# Fitting a helical minibinder to a CYTH domain

The target, a CYTH domain-containing protein from the Bacteroidota/Chlorobiota group, presents a site where a helix lies beside beta strands. Leucine, valine and phenylalanine side chains line this surface, with charged groups and backbone along its rim. A binder must cover the oily part without stranding polar groups away from water or a hydrogen-bonding partner.

Target sequence: MPENLELKASSRSLVEALRTAGKLGARREGVLRQTDTYFLTGADRLKLREIRGDHVELIFYRRPNASSVRYSKYTVVSVSEPARVKRLFSKLFGIRVIVVKKRILYIYKNARIHIDSVKGLGSFIEFEVLVLHGKRQAESLMAFLRKEFRIRKSSIIGGSYSDILLRQRRRGIHRA

Starting binder sequence: DKEKERKIALKALKKLLEAKESKKGNSEDAKKAFKEIEKKFKKKGYNSEVIKMIIDLFFETIL

The predicted pose of the binder on its target:
Amino acid sequence: MPENLELKASSRSLVEALRTAGKLGARREGVLRQTDTYFLTGADRLKLREIRGDHVELIFYRRPNASSVRYSKYTVVSVSEPARVKRLFSKLFGIRVIVVKKRILYIYKNARIHIDSVKGLGSFIEFEVLVLHGKRQAESLMAFLRKEFRIRKSSIIGGSYSDILLRQRRRGIHRA
Amino acid sequence: DKEKERKIALKALKKLLEAKESKKGNSEDAKKAFKEIEKKFKKKGYNSEVIKMIIDLFFETIL
């Protein structure tokens, strides 16, 4: 699979993010209700993604550095028996965390725009630019999206939703 | 040793995922690659029920 250039940022206004996607003429691909079960696999990230009413994927990638904008490469395979995979991998590795989100997906050129509501964390915007036309084009498209969505450096987040959720749990922010 | 078993399981899983990705769109080549991975783990003495379960999973649900 080609590399992705990625950026994730917190968002105060999903309404404004949706309006911006519309003004760009980005194609709305749908609403995805995703449950990601992350397993305890050390430096590697292994997760089972269940998309309600749709399909199930097993996703593997090396944990990226905690930097704000980064290149990533994913292995994605379809899963026909998710309960069996979940049961086996839960027993073998243990569950690190479960992330539940509603994702509104837009496509703009070679970029995926994710407007996310994440249970227990709030709202986020994520850009994933596929490196199809060289890294310079991917970086230019990322810079354009950051400007159009008015992404401030202070809102940019390193790490995955799983990392953010676990950090908040360690501080007791989300548990009572 | 549960930690050793976990490490071996992860190693097998990574090889199977890489093989599945590299043989995308060709299930017969993927099956051949899975069998070769299983053979290599058996040769090294990793005949555990866990390795068998992971490999069977790829044959039955991921392929």
């Amino acid at each position: 699979m080609p590399e992705n250039l990625e950026l994730k940022a917190s968002s105060r206004s999903l309404v404004e993010a949706l309006r911006t996607a519309g003004k760009l003429g980005a194609r709305r691909e749908g609403v995805l209700r995703q449950t990601d079960t992350y397993f305890l696999t050390g430096a590697d990230r292994l997760k089972l993604r269940e998309i309600r009413g749709d399909h199930v994927e097993l996703i593997f990638y090396r944990r990226p550095n905690a930097s704000s904008v980064r290149y990533s490469k994913y292995t994605v395979v379809s899963v026909s028996e998710p309960a069996r995979v979940k049961r086996l991998f839960s027993k073998l590795f243990g569950i690190r965390v479960i992330v539940v989100k509603k994702r509104i997906l837009y496509i703009y050129k070679n970029a995926r725009i994710h407007i996310d509501s994440v249970k227990g964390l709030g709202s986020f915007i994520e850009f994933e630019v596929l490196v199809l036309h060289g890294k310079r084009q991917a970086e230019s498209l990322m810079a354009f999206l950051r400007k159009e969505f008015r992404i401030r450096k202070s809102s940019i987040i390193g790490g995955s939703y799983s990392d953010i959720l676990l950090r908040q749990r360690r501080r007791g922010i989300h548990r009572a | 040793d549960k930690e050793k078993e976990r490490k071996i399981a992860l190693k097998a899983l990574k090889k199977l995922l890489e093989a599945k990705e590299s043989k995308k769109g060709n299930s017969e080549d993927a099956k051949k690659a899975f069998k070769e991975i299983e053979k290599k783990f058996k040769k090294k003495g990793y005949n555990s029920e866990v390795i068998k379960m992971i490999i069977d999973l790829f044959f039955e649900t991921i392929l």

All structures and outcomes here are computed from models of the interface, and none is measured. The binder meets the target through helix 1, helix 3 and the final loop. Each trial makes replacements in the working design, initially the starting binder, and is compared with it.

## Trial 1

A9->M + L10->T + L13->Y + V50->W alters the binder's nonpolar face. A9 and V50 rest against target L92, L10 against target T41 and F93, and L13 against target L46, F89 and F93. Predicted affinity falls sharply, and the model finds no reliable placement for the binder. Three larger side chains may crowd the interface, though no single one can be blamed.

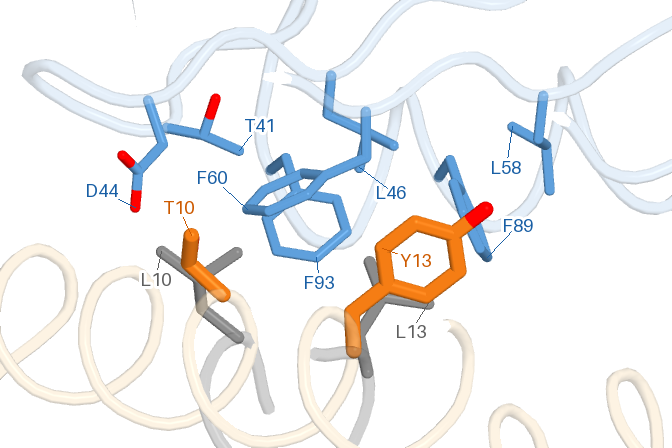
L13->Y and L10->T near target T41, L46, F89 and F93, with old side chains gray, new ones orange and target residues blue. Dashes in these pictures mark polar contacts in a single prediction; a bond that most other predictions lack is treated as absent in the text.

## Trial 2

In L13->K + E21->W + V50->G + M53->F, binder L13 starts in its hydrophobic pocket and E21 hydrogen-bonds to target T75. V50 and M53 touch target L92 and L88, respectively. The calculation strongly disfavors the variant and leaves its position uncertain. Burying lysine's charge among nonpolar side chains is one plausible cost.

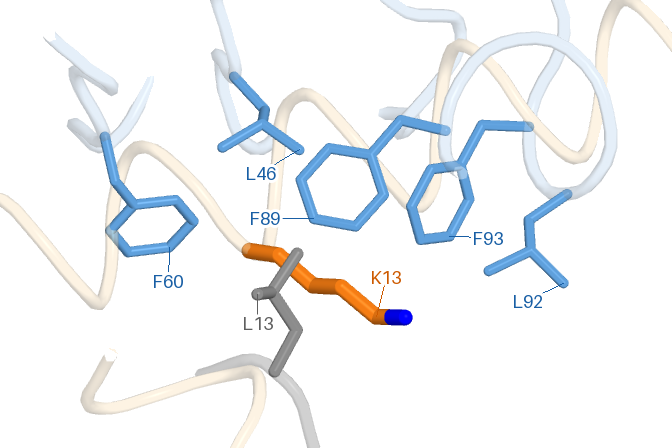
L13->K, laid onto the earlier design's pose, near target L46, F89 and F93.

## Trial 3

F58->L changes a helix 3 residue with no lasting target contact. Predicted affinity decreases. Leucine also stays clear of the target, so contacts do not explain the result. The aromatic ring may support the binder's own fold.

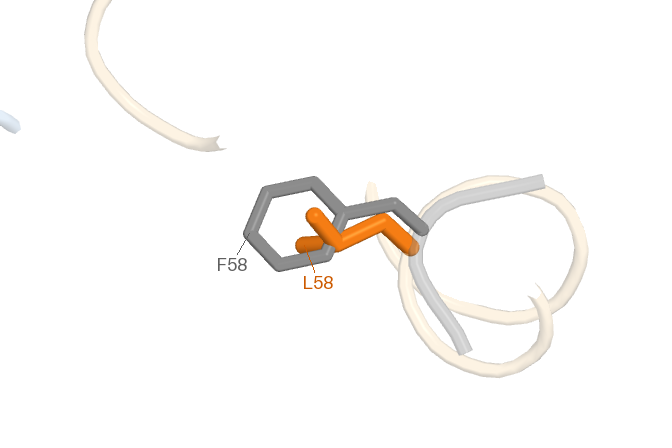
F58->L, with no target residue close enough to draw.

## Trial 4

Next comes L10->M + L17->I + E21->Q + L57->Q. Binder L10 touches target T41 and F93, L17 covers target F60 and V77, E21 bonds to target T75, and L57 meets target R84, V85 and F89.

By the model, this variant is much less likely to bind. M10 additionally reaches target D44 and F60, but I17 trades V77 for T75, Q21 loses the hydrogen bond, and Q57 only grazes R84 and V85. A polar amide probably suits that largely nonpolar spot poorly.

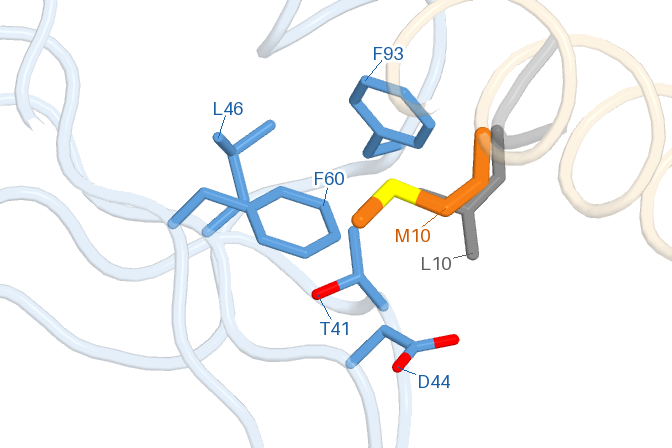
L10->M among target T41, D44, F60 and F93.

## Trial 5

A9->G removes the binder methyl group that touches target L92. Predicted affinity is essentially unchanged, and the working design keeps alanine. Glycine only brushes target L92 and F93, suggesting that the methyl contributes little.

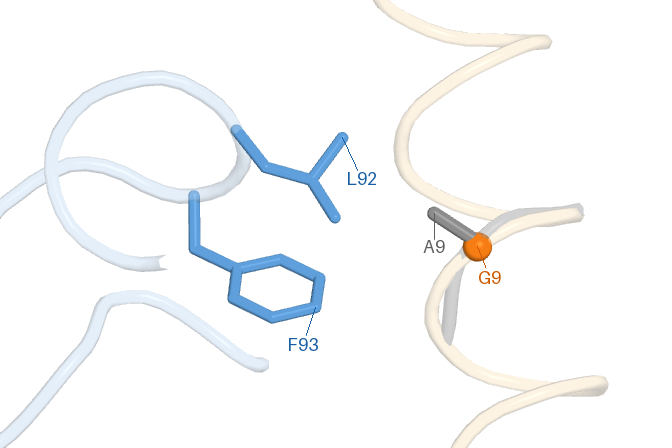
A9->G beside target L92 and F93.

## Trial 6

K14->M + I54->L + L57->M + E60->I replaces both partners the binder offers for salt bridges: K14 pairs with target D44, and E60 with target R84. K14 also touches target F60, I54 meets target L92, and L57 lies against the target helix.

The set is predicted to destabilize the complex. M14 still touches target F60, L54 moves to F89, and M57 meets L58 and V85. The binder shifts, losing both salt bridges and the hydrogen bonds from its T61 to target S80. These polar links may help hold the helices in register.

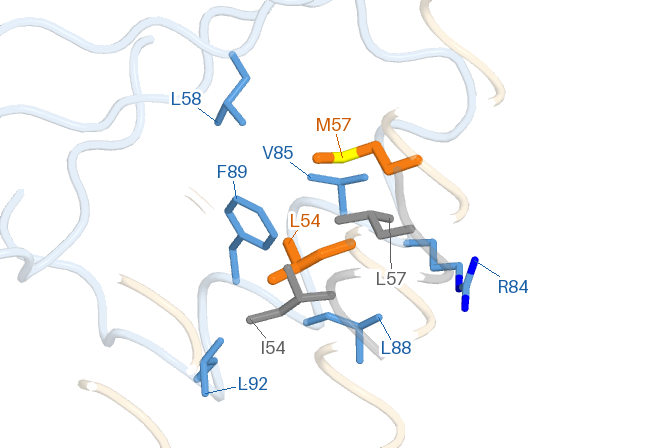
L57->M and I54->L near target L58, V85, F89 and L92.

## Trial 7

A9->K puts a long, charged side chain where the binder's alanine meets target L92. Predicted affinity drops steeply, and no dependable complex emerges. Since glycine is tolerated, the trouble is probably added bulk or charge beside target L92 and F93.

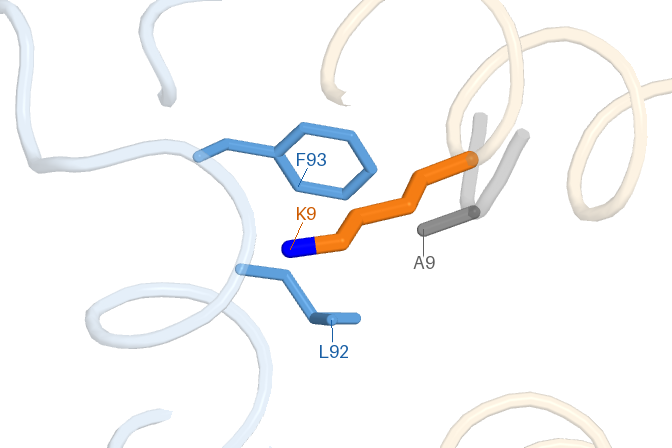
A9->K next to target L92 and F93.

## Trial 8

L10->M + L13->A + D56->M + L57->A changes three interface leucines and an aspartate that only skims target R84. Binder L10 and L13 share target F93, while L13 and L57 share target F89. The calculation heavily disfavors this combination and cannot settle on a binding mode. The two alanines plausibly leave hydrophobic space unfilled.

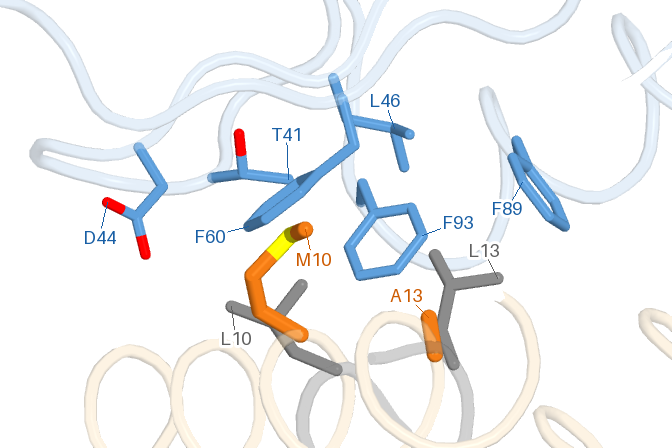
L10->M and L13->A near target T41, L46, F89 and F93.

## Trial 9

A9->Y + E21->F + L57->W + E60->Y introduces four aromatic rings. The original binder residues contact, in order, target L92, T75, the R84/V85/F89 patch and R84. Binding becomes far less likely by the model, with no trustworthy placement. The rings may be too large, and they cannot reproduce the glutamates' charge.

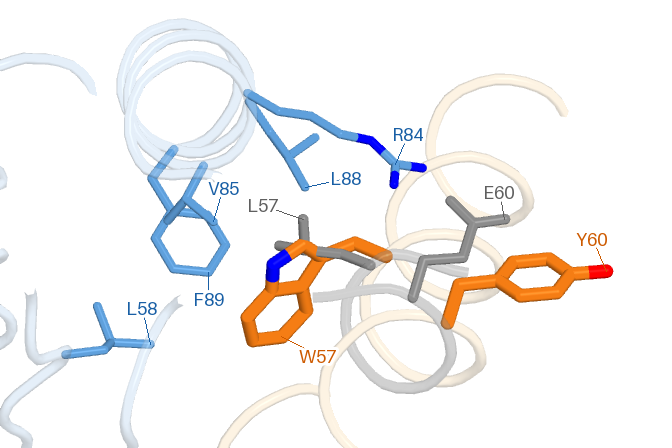
L57->W and E60->Y near target R84, V85, L88 and F89.

## Trial 10

L10->T is now made alone, where the binder's leucine lies against target T41 and F93. Predicted affinity falls. Threonine hardly reaches either partner, probably because it is shorter and more polar. Far away, binder T61 gains target V77 but loses its bonds to target S80, so the effect seems to spread across the interface.

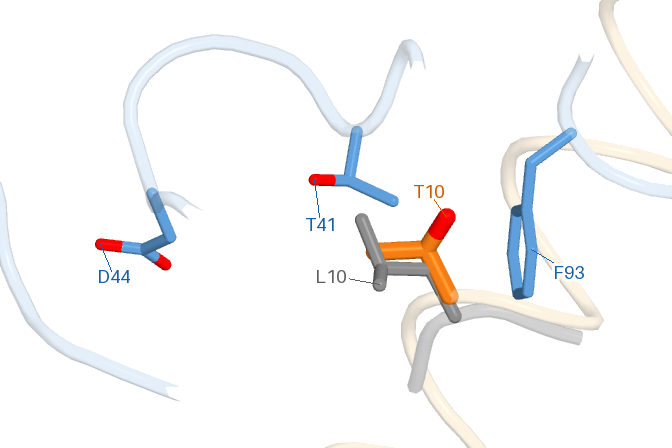
L10->T near target T41, D44 and F93.

## Trial 11

In R6->K + K14->R + I51->L + M53->E, binder R6 starts with a hydrogen bond to the target L40 backbone and a contact with F93. K14 meets target D44 and F60, M53 touches target L88, and I51 has no persistent partner.

Predicted affinity increases, and this variant becomes the working design. K6 keeps F93 but gives up the hydrogen bond, R14 and E53 retain their predecessors' partners, and L51 remains out of contact. The contacts do not explain the gain, and no replacement can be credited individually.

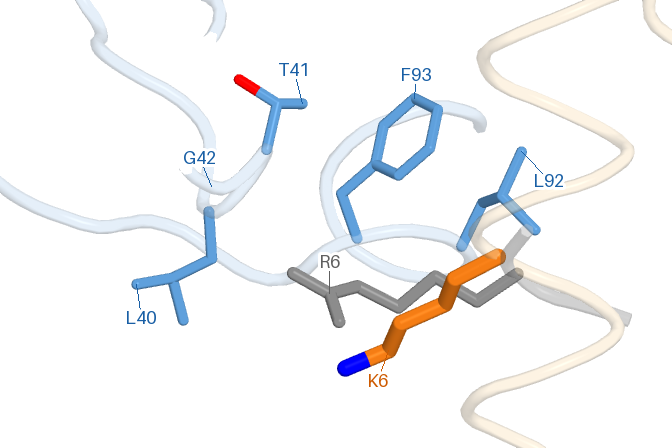
R6->K near target L40, L92 and F93.

## Trial 12

L17->I + K20->N + I54->G + I62->L mostly concerns the target's strands. Binder L17 now touches target L58, F60 and V77, K20 and I62 also meet V77, and I54 lies against target L92.

The changes are predicted to destabilize the complex greatly. L62 keeps V77, but I17 meets only F60 and T75, N20 loses contact, and G54 scarcely reaches L92. The binder shifts, parting its L13 from target F89. Reduced nonpolar coverage is a likely cause, and glycine may also weaken helix 3.

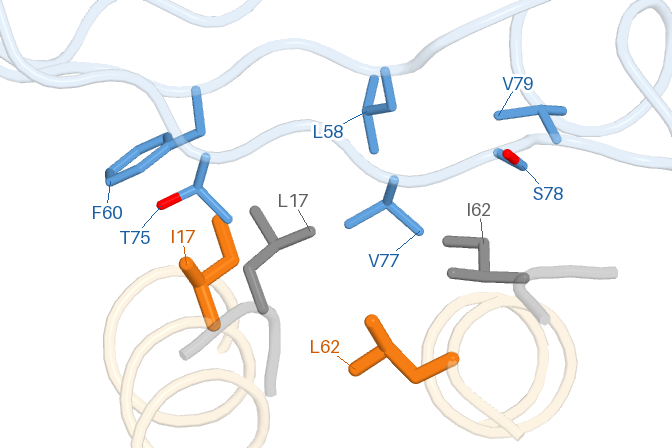
L17->I and I62->L near target L58, F60, T75 and V77.

## Trial 13

F58->L returns in the updated working design, where the phenylalanine still has no steady target partner. Predicted affinity decreases sharply. Leucine makes no lasting contact either, while binder E60 loses some contact with target R84. An indirect role in supporting helix 3 would fit both tests of this replacement.

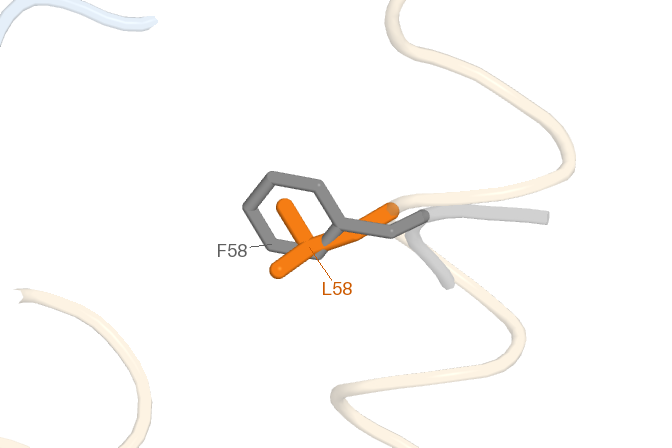
F58->L in the updated design, with no target residue near enough to show.

## Trial 14

With L10->V + L13->F + E21->L + L57->Y, the binder's three leucines around target F89 and F93 change together, along with E21, which touches target M1 and T75. The calculation strongly disfavors the result.

V10 adds target D44 and F60, and L21 meets M1 and V77. However, F13 leaves L46 and F89 for L92, keeping F93, and Y57 loses F89 while bonding to the target S80 backbone. The binder moves, and its T61 loses the backbone-to-backbone bond with S80. The rings probably cannot sit where the leucines do.

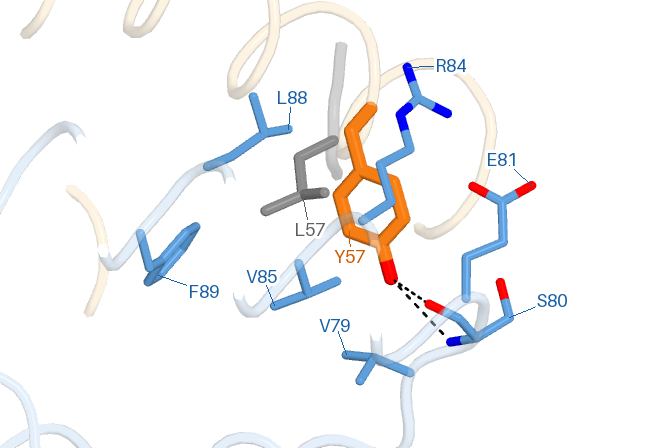
L57->Y near target S80, R84, V85 and F89.

## Trial 15

L17->M changes the binder residue lying over target L58, F60 and V77. Predicted affinity rises, and methionine is carried into the working design. It keeps those partners and adds target I59 and T75. Binder L10 gains target F60, although K6 and A9 lose some contact with the target helix. A flexible, unbranched chain probably follows the strand surface better than leucine or isoleucine.

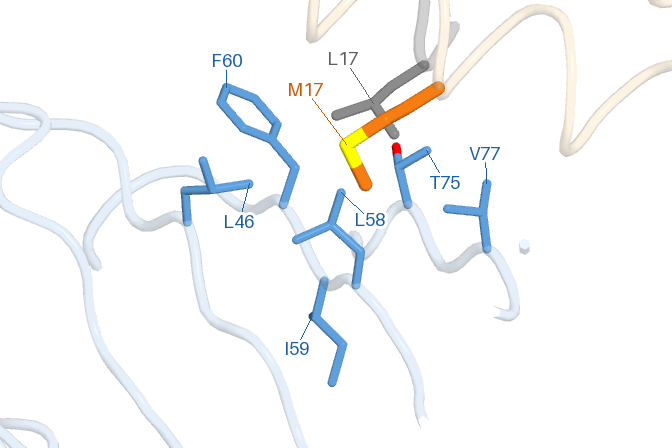
L17->M near target L58, I59, F60, T75 and V77.

## Trial 16

K20->A shortens a binder side chain that leans on target V77. The calculation shows no clear preference, so lysine stays. Alanine makes only glancing contact with V77, suggesting that this edge interaction is dispensable.

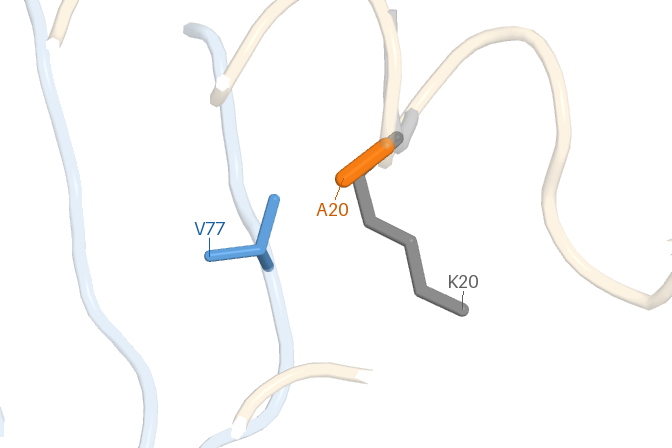
K20->A beside target V77.

## Trial 17

E18->A + E21->Q + E53->F + L57->I involves both contacting helices. Binder E18 grazes target T75, and E21 touches T75 and bonds to the target V76 backbone. E53 meets target L88, while L57 spans target R84, V85, L88 and F89.

The variant is far less likely to bind, by the model. A18 still grazes T75, Q21 bonds to the target Y74 backbone instead, and F53 adds R84. I57 exchanges all its helix partners for target V79, and binder T61 loses its backbone-to-backbone bond with S80. Isoleucine's branching near the backbone may fit poorly here.

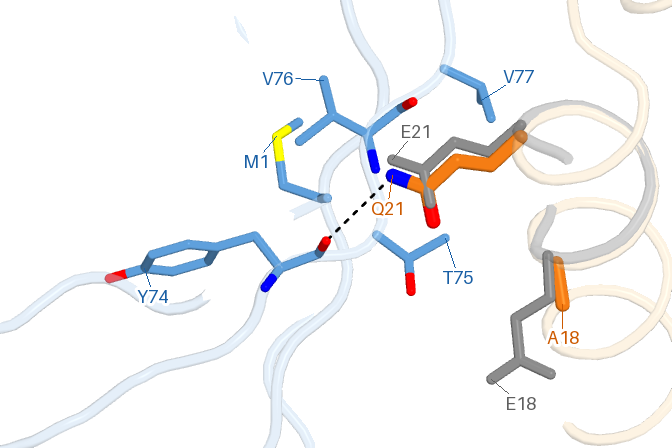
E21->Q and E18->A near target Y74, T75, V76 and V77.

## Trial 18

In E21->D + L57->E + I62->M + L63->I, binder E21 and L57 begin with the same partners as in trial 17. Loop residue I62 touches target V77, and L63 has no steady contact. Predicted affinity falls a long way.

D21 loses the bond to target V76, and I63 stays out of contact. M62 spreads to target L58, V85 and F89. E57 gains a salt bridge with R84 and a bond to the V85 backbone, but loses F89. Those gains probably cannot repay the cost of bringing a carboxylate into a nonpolar patch.

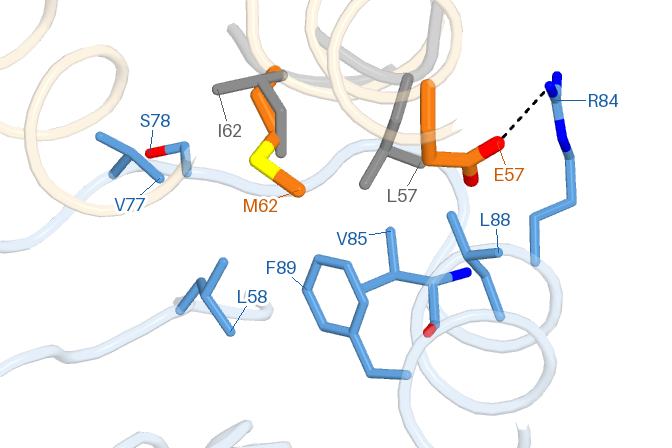
L57->E and I62->M near target V77, R84, V85 and F89.

## What this target wants

The best design comes from trial 15 and carries R6->K + K14->R + L17->M + I51->L + M53->E. Its interface is modelled with confidence, and its predicted affinity is far above that of the starting binder.

Final binder sequence: DKEKEKKIALKALRKLMEAKESKKGNSEDAKKAFKEIEKKFKKKGYNSEVLKEIIDLFFETIL

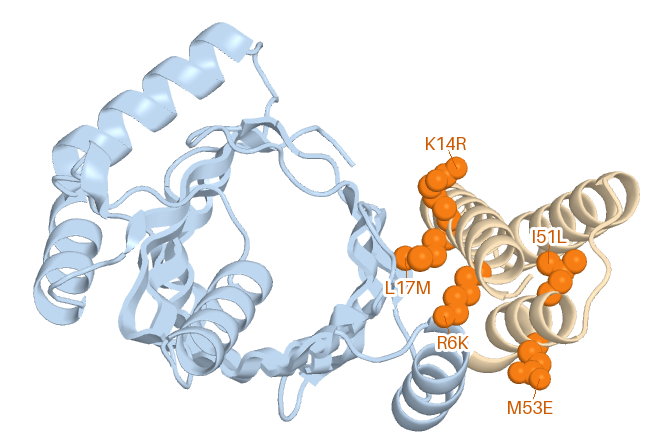
The whole final complex, with the target pale blue, the binder pale orange and side chains that differ from the start as orange spheres.

The predictions favor a center of flexible or medium-sized aliphatic side chains. Binder L10 and L13 cover target F93, L13 and L57 flank target F89, and M17 spreads over the strands around target F60 and V77. Single replacements support leucine over threonine at 10 and methionine over leucine at 17. Every variant altering L13 or L57 is disfavored, though always with other changes present.

At the rim, the favored design links binder E21 to the target V76 backbone, E60 to target R84, and T61 to target S80. Binder R14 lies against target F60 but also near the like-charged target R62, a possible liability. Position 20 tolerates alanine, whereas position 9 appears to need a small residue and position 58 prefers phenylalanine to leucine despite having no steady target contact.

The calculations argue against charges, bulky rings or cavities in the nonpolar center, even when a replacement brings a new hydrogen bond or salt bridge.